# Side-chain edits in a minibinder for a Lysobacter DUF2188 protein

Our target was a DUF2188 domain-containing protein from Lysobacter.

Target sequence: MPYRVELREQHNHGHLICSPATSEPHHSLQAAGEAARQDAVEHAKAHRVDVRVQIYAPSGQLALGTQVRHFEVAAARSAARPRLVAVSGGR

Starting binder: NEKYNDNPTDKELEKDIKKLFKEAGIPAWPMLKGAIEKDDDGKKYYRLTIELYDKNNKFLVEKVYKLKTEEAYEELKDRLINLFIKFVENQ

This is the structural model for those sequences.
């Protein structure tokens, strides 16, 4: 059974993202991860939002979770960014 | 807690990850989270958190890295993802 990719915008009750990576089965965790990263980066850049990536094993178990921050696609920049710390600092 | 981890070696990362899975003590799966926070002096830093969950999505243990730059954060995240793929696929 294949690995499955789920992409969501990183907000409360974030929207599911439909992309080739989320629509295809993947034969390995590595293949799923590469496809998910490509689509997550593209979406984060185009929409200037953070994207949550969740990859599920064939068993249904979450195998790997990660975030793609939209600041990851832009190199060093000025400090003119809005306050994002309070939203994600729940740790 | 307060120390920055801008450029750990591959051996240090592997040691950290092995220790974290040993601390979990049972089969565990990773989630990587990122945030921008401010220290007591008002300086921004990048917080990268590894959380391990059991098969029932119950939190087990965490490890935090504090990084001074976006570039260090992105590089460390990619290195950790590659390590996690190896650990998960070998289970």
């Amino acid at each position: 059974m294949p690995y499955r990719v789920e992409l969501r915008e990183q907000h409360n009750h974030g929207h599911l993202i439909c992309s080739p990576a989320t629509s295809e089965p993947h034969h390995s965790l590595q293949a799923a991860g590469e496809a998910a990263r490509q689509d997550a980066v593209e979406h984060a850049k185009a929409h200037r939002v953070d994207v949550r990536v969740q990859i599920y094993a064939p068993s249904g178990q979450l195998a790997l979770g990660t975030q793609v921050r939209h600041f990851e696609v832009a190199a060093a920049r000025s400090a003119a960014r809005p306050r994002l710390v309070a939203v994600s600092g729940g740790r | 807690n307060e120390k920055y981890n801008d450029n750990p070696t591959d051996k240090e990362l592997e040691k950290d990850i092995k220790k974290l899975f040993k601390e979990a003590g049972i089969p565990a799966w990773p989630m990587l989270k990122g945030a921008i926070e401010k220290d007591d002096d008002g300086k921004k830093y990048y917080r990268l958190t590894i959380e391990l969950y059991d098969k029932n999505n119950k939190f087990l243990v965490e490890k935090v890295y504090k990084l001074k730059t976006e570039e260090a954060y992105e590089e460390l995240k990619d290195r950790l993802i590659n390590l996690f793929i190896k650990f998960v696929e070998n289970q």

Every structure and outcome here reflects a computational model's view of the interface, and none was measured in a lab.

## Gly34Arg

We began in the binder's first strand with Gly34Arg, a mutant predicted to bind more weakly than its parent, the starting design. A long, positive side chain replaced a flexible glycine, but neither binder could be placed reliably on the target, so there were no contacts to explain why.

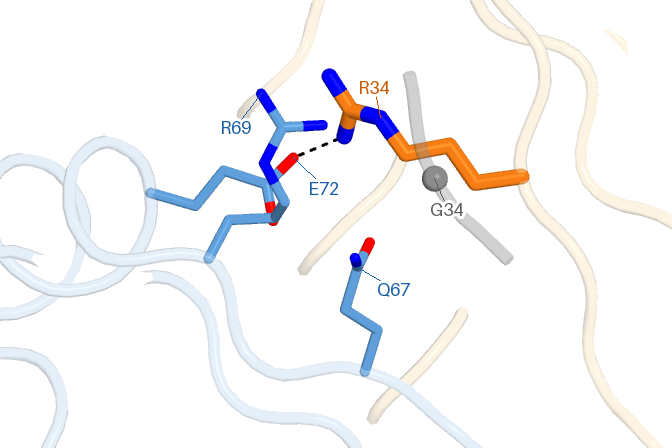
The Gly34Arg site near target Gln67, Arg69 and Glu72, with the old residue gray, the new one orange and the target's residues blue. Throughout, dashed lines are the polar contacts of just the one model drawn; the text counts only contacts that most of the models share.

## Gly34Gln

For Gly34Gln, the model expected binding to fall. The docking remained uncertain. Since glutamine is neutral, charge alone seemed unlikely to explain both losses at this position, and the glycine stayed.

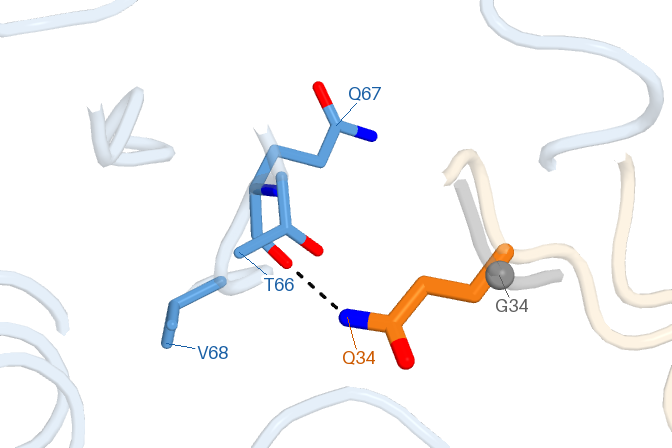
Gly34Gln beside target Thr66, Gln67 and Val68, with the old binder laid onto the new pose.

## Met31Asn

On the next prediction, Met31Asn would leave binding about the same. This edit traded a hydrophobic side chain in the first strand for a shorter, polar one. With still no trustworthy placement, it told us little, and the parent was retained.

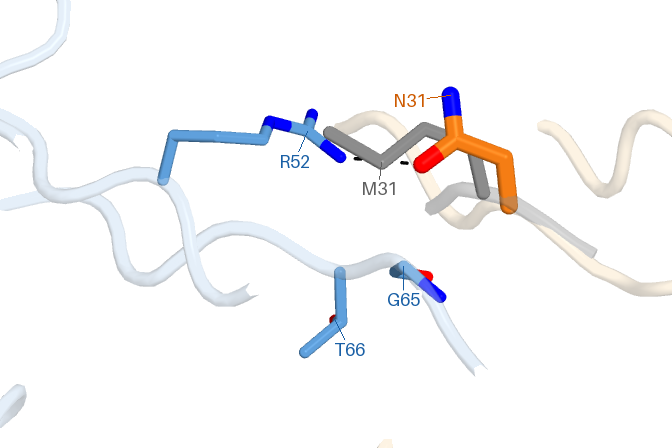
Met31Asn with target Arg52, Gly65 and Thr66.

## Glu70Leu

The Glu70Leu mutant, edited in the binder's second helix, was predicted to bind far more strongly than the parent. Now we had a definite pose, in which Leu70 rested against target Phe71 and Ala75. An aromatic ring and a methyl group offer little to a carboxylate, which is costly to take out of water, so leucine plausibly suited this patch much better. This mutant became the parent.

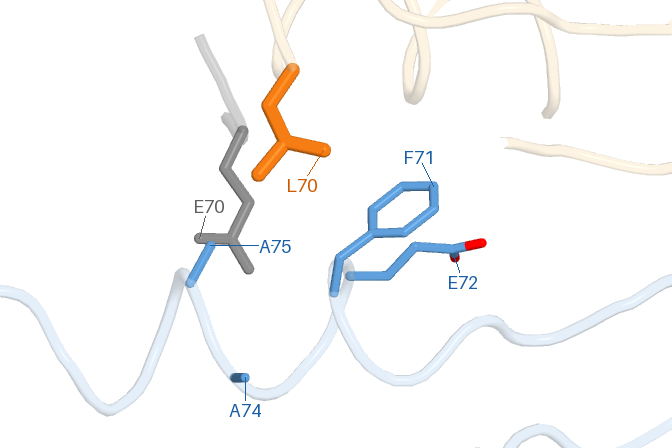
Glu70Leu with target Phe71, Glu72, Ala74 and Ala75.

## Leu20Ile

For Leu20Ile, in the binder's first helix, the model expected binding to hold. Neither isomer made a lasting contact with the target. Elsewhere, binder Lys33 came near the similarly charged target Arg52 at no evident cost. The edit was not kept.

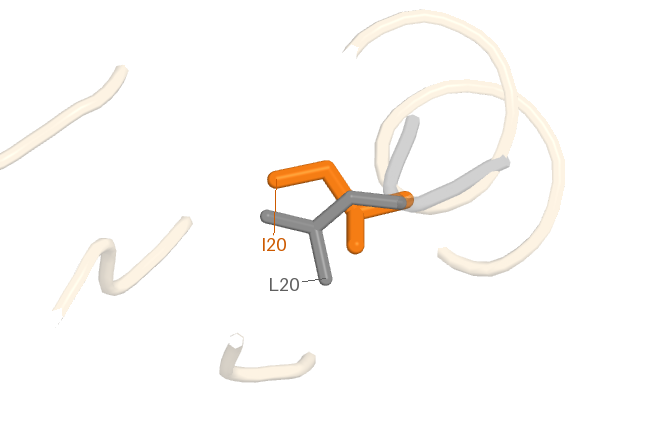
Leu20Ile, with no target residue close enough to be drawn.

## Ile36Val and Tyr46Glu

As modelled, Ile36Val in the binder's first strand and Tyr46Glu in its second would together weaken binding. Both original residues had leaned on target Phe71. In the mutant, Val36 only grazed target Arg69, while Glu46 formed a salt bridge with it.

The binder shifted: its Tyr73 left target Phe71 for Arg69, its Gly34 lost a backbone hydrogen bond to Arg69, and its Glu74 approached the negative target Glu72. One new ion pair apparently could not repay all this, though the blame could not be divided between the edits. Neither was kept.

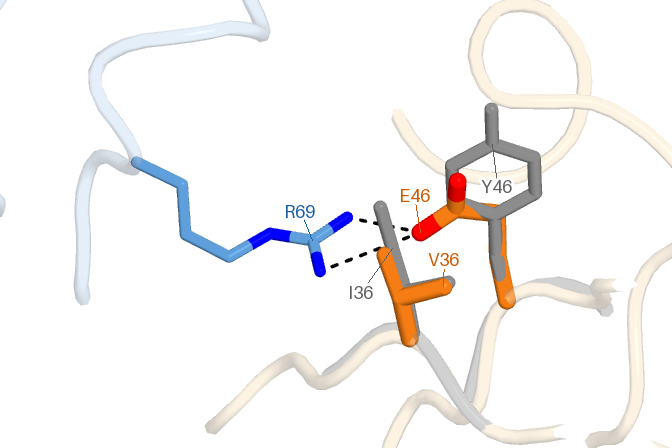
Tyr46Glu and Ile36Val near target Arg69, with the old binder laid onto the new pose.

## Leu32Ser and Lys44Leu

The mutant combining Leu32Ser and Lys44Leu was expected to bind far more weakly than the parent. Leu32, in the binder's first strand, had lain against target Thr66 and made backbone hydrogen bonds with target Gly65 and Gln67, as neighbouring strands do in a sheet. Serine hydrogen-bonded to Thr66 and kept the link to Gln67, but lost the packing and the link to Gly65.

Position 44, in the second strand, had no stable target contact either way. That made loosened strand pairing the likelier cause, although neither edit was tested alone. Both were dropped.

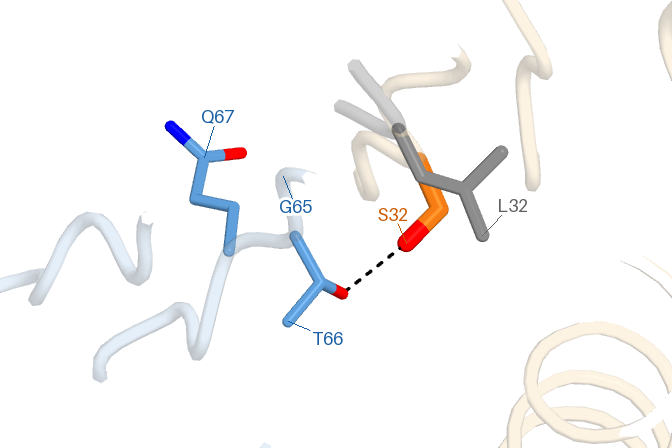
Leu32Ser with target Gly65, Thr66 and Gln67.

## Ile81Ser

For Ile81Ser, in the second helix, the model expected binding to fall sharply. Isoleucine had sat against target Thr66, whereas the small, polar serine found no consistent partner. The pose moved, and binder Lys33 came away from target Gln67. Hydrophobic bulk here probably helped seat the helix on the target's strand, and the parent kept its isoleucine.

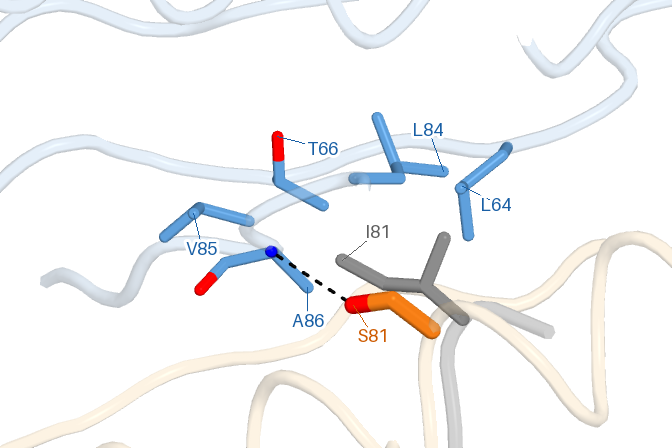
Ile81Ser with target Leu64, Thr66, Leu84, Val85 and Ala86.

## Pro30Gly and Leu70Glu

On this prediction, Pro30Gly with Leu70Glu would make binding much weaker. In the first strand, glycine kept proline's backbone hydrogen bond with target Gly65 and added one with Ala63, but gave up the packing against Leu64. In the second helix, Glu70 still met target Phe71 but no longer Ala75, and the binder shifted.

Leu70Glu undid the earlier large gain, so it might have explained the loss by itself. The effect of Pro30Gly remained unresolved, and the parent stood.

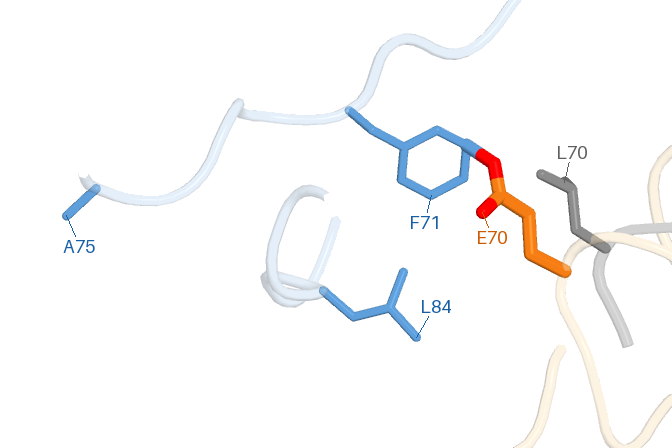
Leu70Glu with target Phe71, Ala75 and Leu84.

## Ile36Thr

The Ile36Thr mutant was predicted to bind far more weakly than the parent. Threonine is branched like isoleucine, but smaller and polar, and this first-strand residue exchanged its contact with target Phe71 for a hydrogen bond to Arg69. Binder Tyr73 also lost Phe71, and binder Glu74 drew near target Glu72. Once again, a polar link to Arg69 seemed a poor substitute for covering the aromatic ring. The edit was set aside.

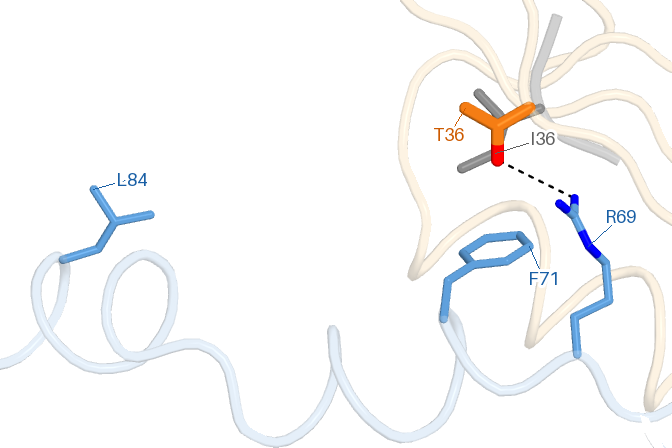
Ile36Thr with target Arg69, Phe71 and Leu84.

## Ile81Ala

For Ile81Ala, the model expected binding to fall. Alanine lost the contact with target Thr66 and merely brushed target Leu64 and Leu84. The penalty was milder than serine's, perhaps because alanine is nonpolar and favors helices, but both results suggested that this position needed bulk. The parent was unchanged.

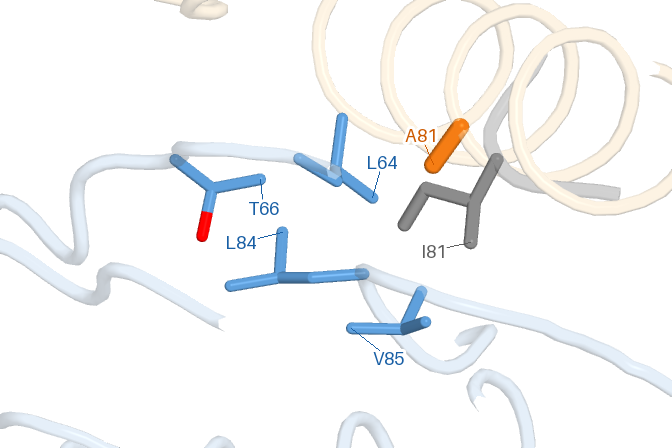
Ile81Ala with target Leu64, Thr66, Leu84 and Val85.

## Lys77Tyr

As computed, Lys77Tyr would make little difference to binding. From the second helix, lysine had formed a salt bridge with target Glu72 and a hydrogen bond to the backbone of Gln67. Tyrosine instead lay against target Arg37 and Thr66, hydrogen-bonding to the latter. These seemed to be roughly equivalent sets of interactions, and the lysine stayed.

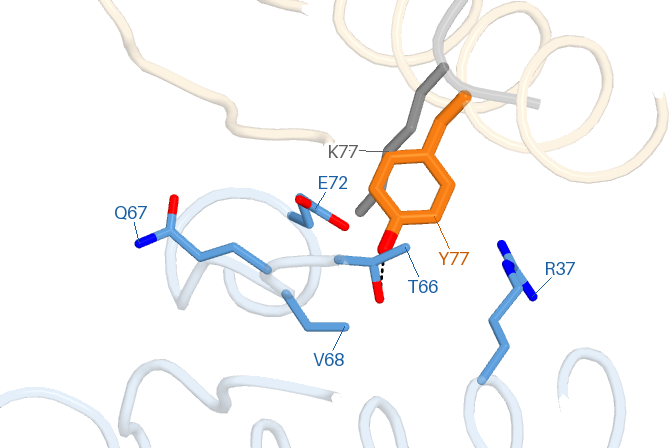
Lys77Tyr with target Arg37, Thr66, Gln67, Val68 and Glu72.

## Tyr46Glu

The mutant carrying Tyr46Glu alone was expected to bind more weakly than the parent. As before, ring packing on target Phe71 gave way to a salt bridge with Arg69, and the pose moved. Binder Leu32 and Gly34 lost their backbone hydrogen bonds to target Gln67 and Arg69, respectively. This edit was thus enough to produce a loss like that seen when it accompanied Ile36Val, and it was not kept.

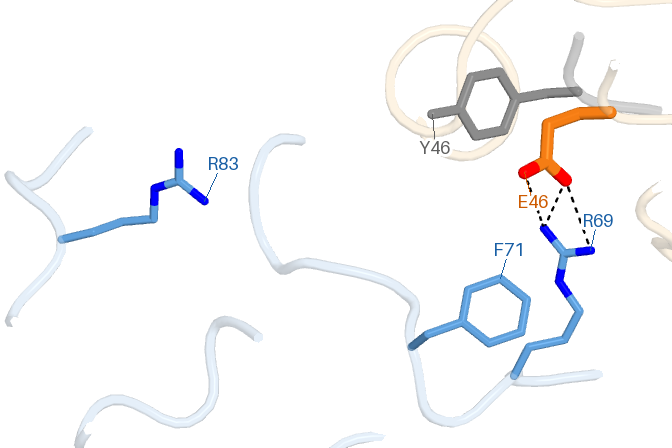
Tyr46Glu with target Arg69, Phe71 and Arg83.

## Ile81Phe

For Ile81Phe, the model expected binding to rise greatly. Where isoleucine had reached only target Thr66, phenylalanine spanned Leu64 and Thr66 on the target's strand and Gly33 and Arg37 on its helix. Glycine has no side chain, so Gly33 probably left a hollow that the ring could fill, which also fitted the losses with serine and alanine.

Binder Trp29 moved from target Gln61 to Leu64, and binder Met31 gained contact with target Gln67. This mutant became the parent.

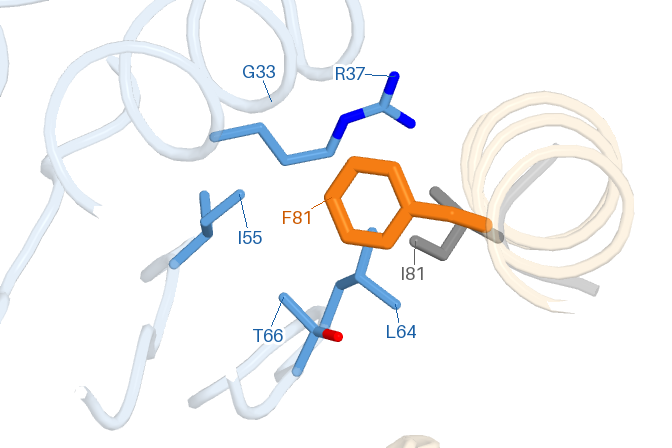
Ile81Phe with target Gly33, Arg37, Ile55, Leu64 and Thr66.

## Glu74Leu and Phe84Leu

On this prediction, Glu74Leu and Phe84Leu, both in the second helix, would together strengthen binding. Glu74 had hardly reached target Glu72, whereas leucine settled against it and removed a possible repulsion. At binder position 84, the smaller leucine kept only a glancing contact with target Leu64, but binder Ile85 now packed there. Binder Leu32 also gained a backbone hydrogen bond to target Thr66. Neither edit could take sole credit, and both passed into the new parent.

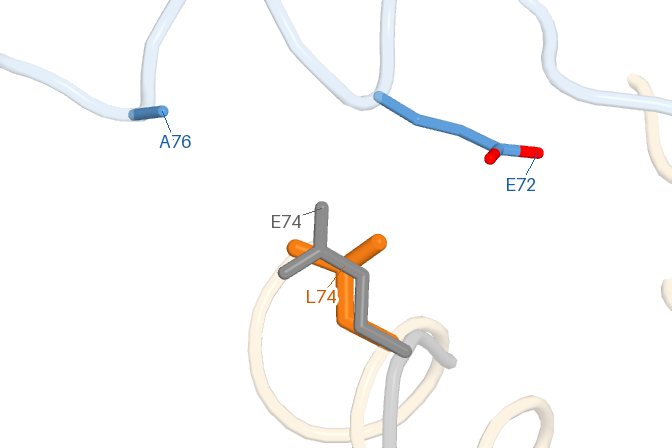
Glu74Leu with target Glu72 and Ala76.

## Leu74Lys

The Leu74Lys mutant was predicted to bind on par with the parent. Lysine replaced leucine's packing on target Glu72 with a hydrogen bond to that residue's backbone. The position apparently did not require a hydrophobic residue, and avoiding a negative charge may have mattered more. Leucine was retained.

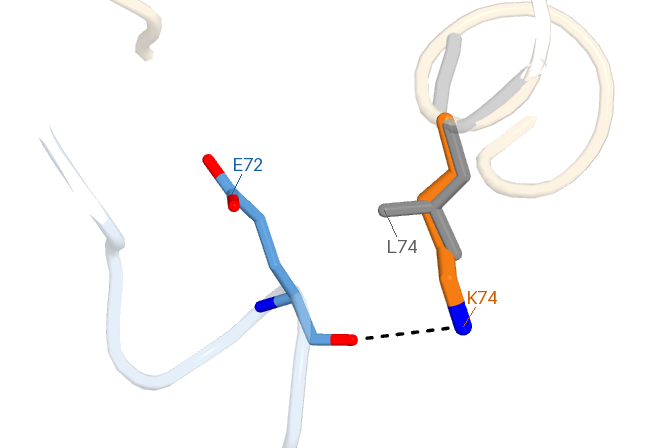
Leu74Lys with target Glu72.

## Trp29Ala

For Trp29Ala, in the first strand, the model expected binding to hold. Tryptophan had covered target Leu62, Ala63 and Leu64, while alanine reached only Leu62. Binder Met31 lost target Arg52, and binder Lys33 gained target Gln67. The contacts did not clearly explain why so large a ring was dispensable. The edit was not carried forward.

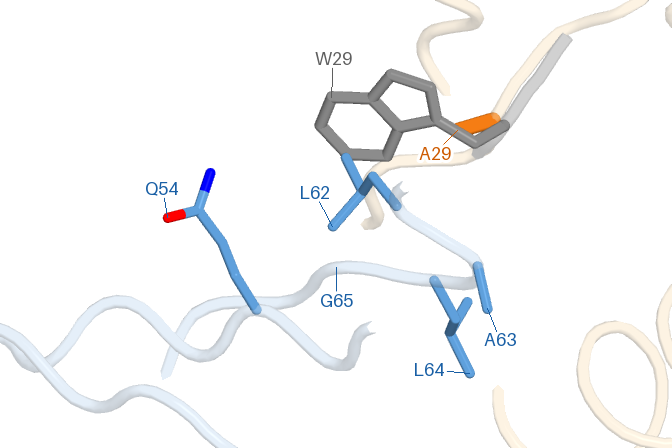
Trp29Ala with target Gln54, Leu62, Ala63, Leu64 and Gly65.

## Glu70Leu, Glu74Leu, Ile81Phe and Phe84Leu together

The best design of the series carried these four edits, all in the second helix. It had a confidently modelled interface and was predicted to bind far more strongly than the start.

Final binder: NEKYNDNPTDKELEKDIKKLFKEAGIPAWPMLKGAIEKDDDGKKYYRLTIELYDKNNKFLVEKVYKLKTLEAYLELKDRLFNLLIKFVENQ

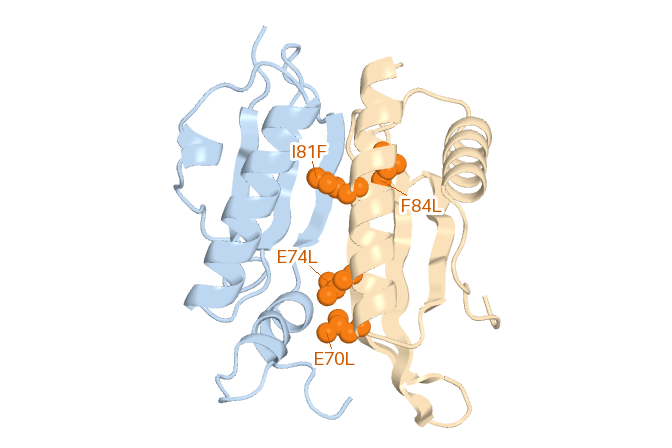
The whole final complex, with the target pale blue, the binder pale orange and the side chains that differ from the start as orange spheres.

So what did this target want from a binder? First, the predictions favored a strand paired with its own, with binder Pro30, Leu32 and Gly34 making backbone hydrogen bonds along target Gly65 to Arg69, and a nonpolar side chain at position 32 covering Thr66. Second, they favored hydrophobic and aromatic residues around target Phe71, supplied by binder Ile36, Tyr46, Leu70 and Tyr73. Third, they favored a large aromatic ring at binder position 81, between the target's helix and strand.

Near target Glu72, leucine or lysine served at binder position 74, and lysine or tyrosine at 77. Binder Asp78 paired with target Arg37, and binder Ile85, Val88 and Glu89 gathered around target Leu29, though no edit tested those positions.

The predictions argued against small residues at binder position 81, threonine at 36 and glutamate at 46 or 70, and, without a structural explanation, against arginine or glutamine at 34. Above all, they favored keeping the hydrophobic cover on target Phe71, even when giving it up bought a new hydrogen bond or salt bridge.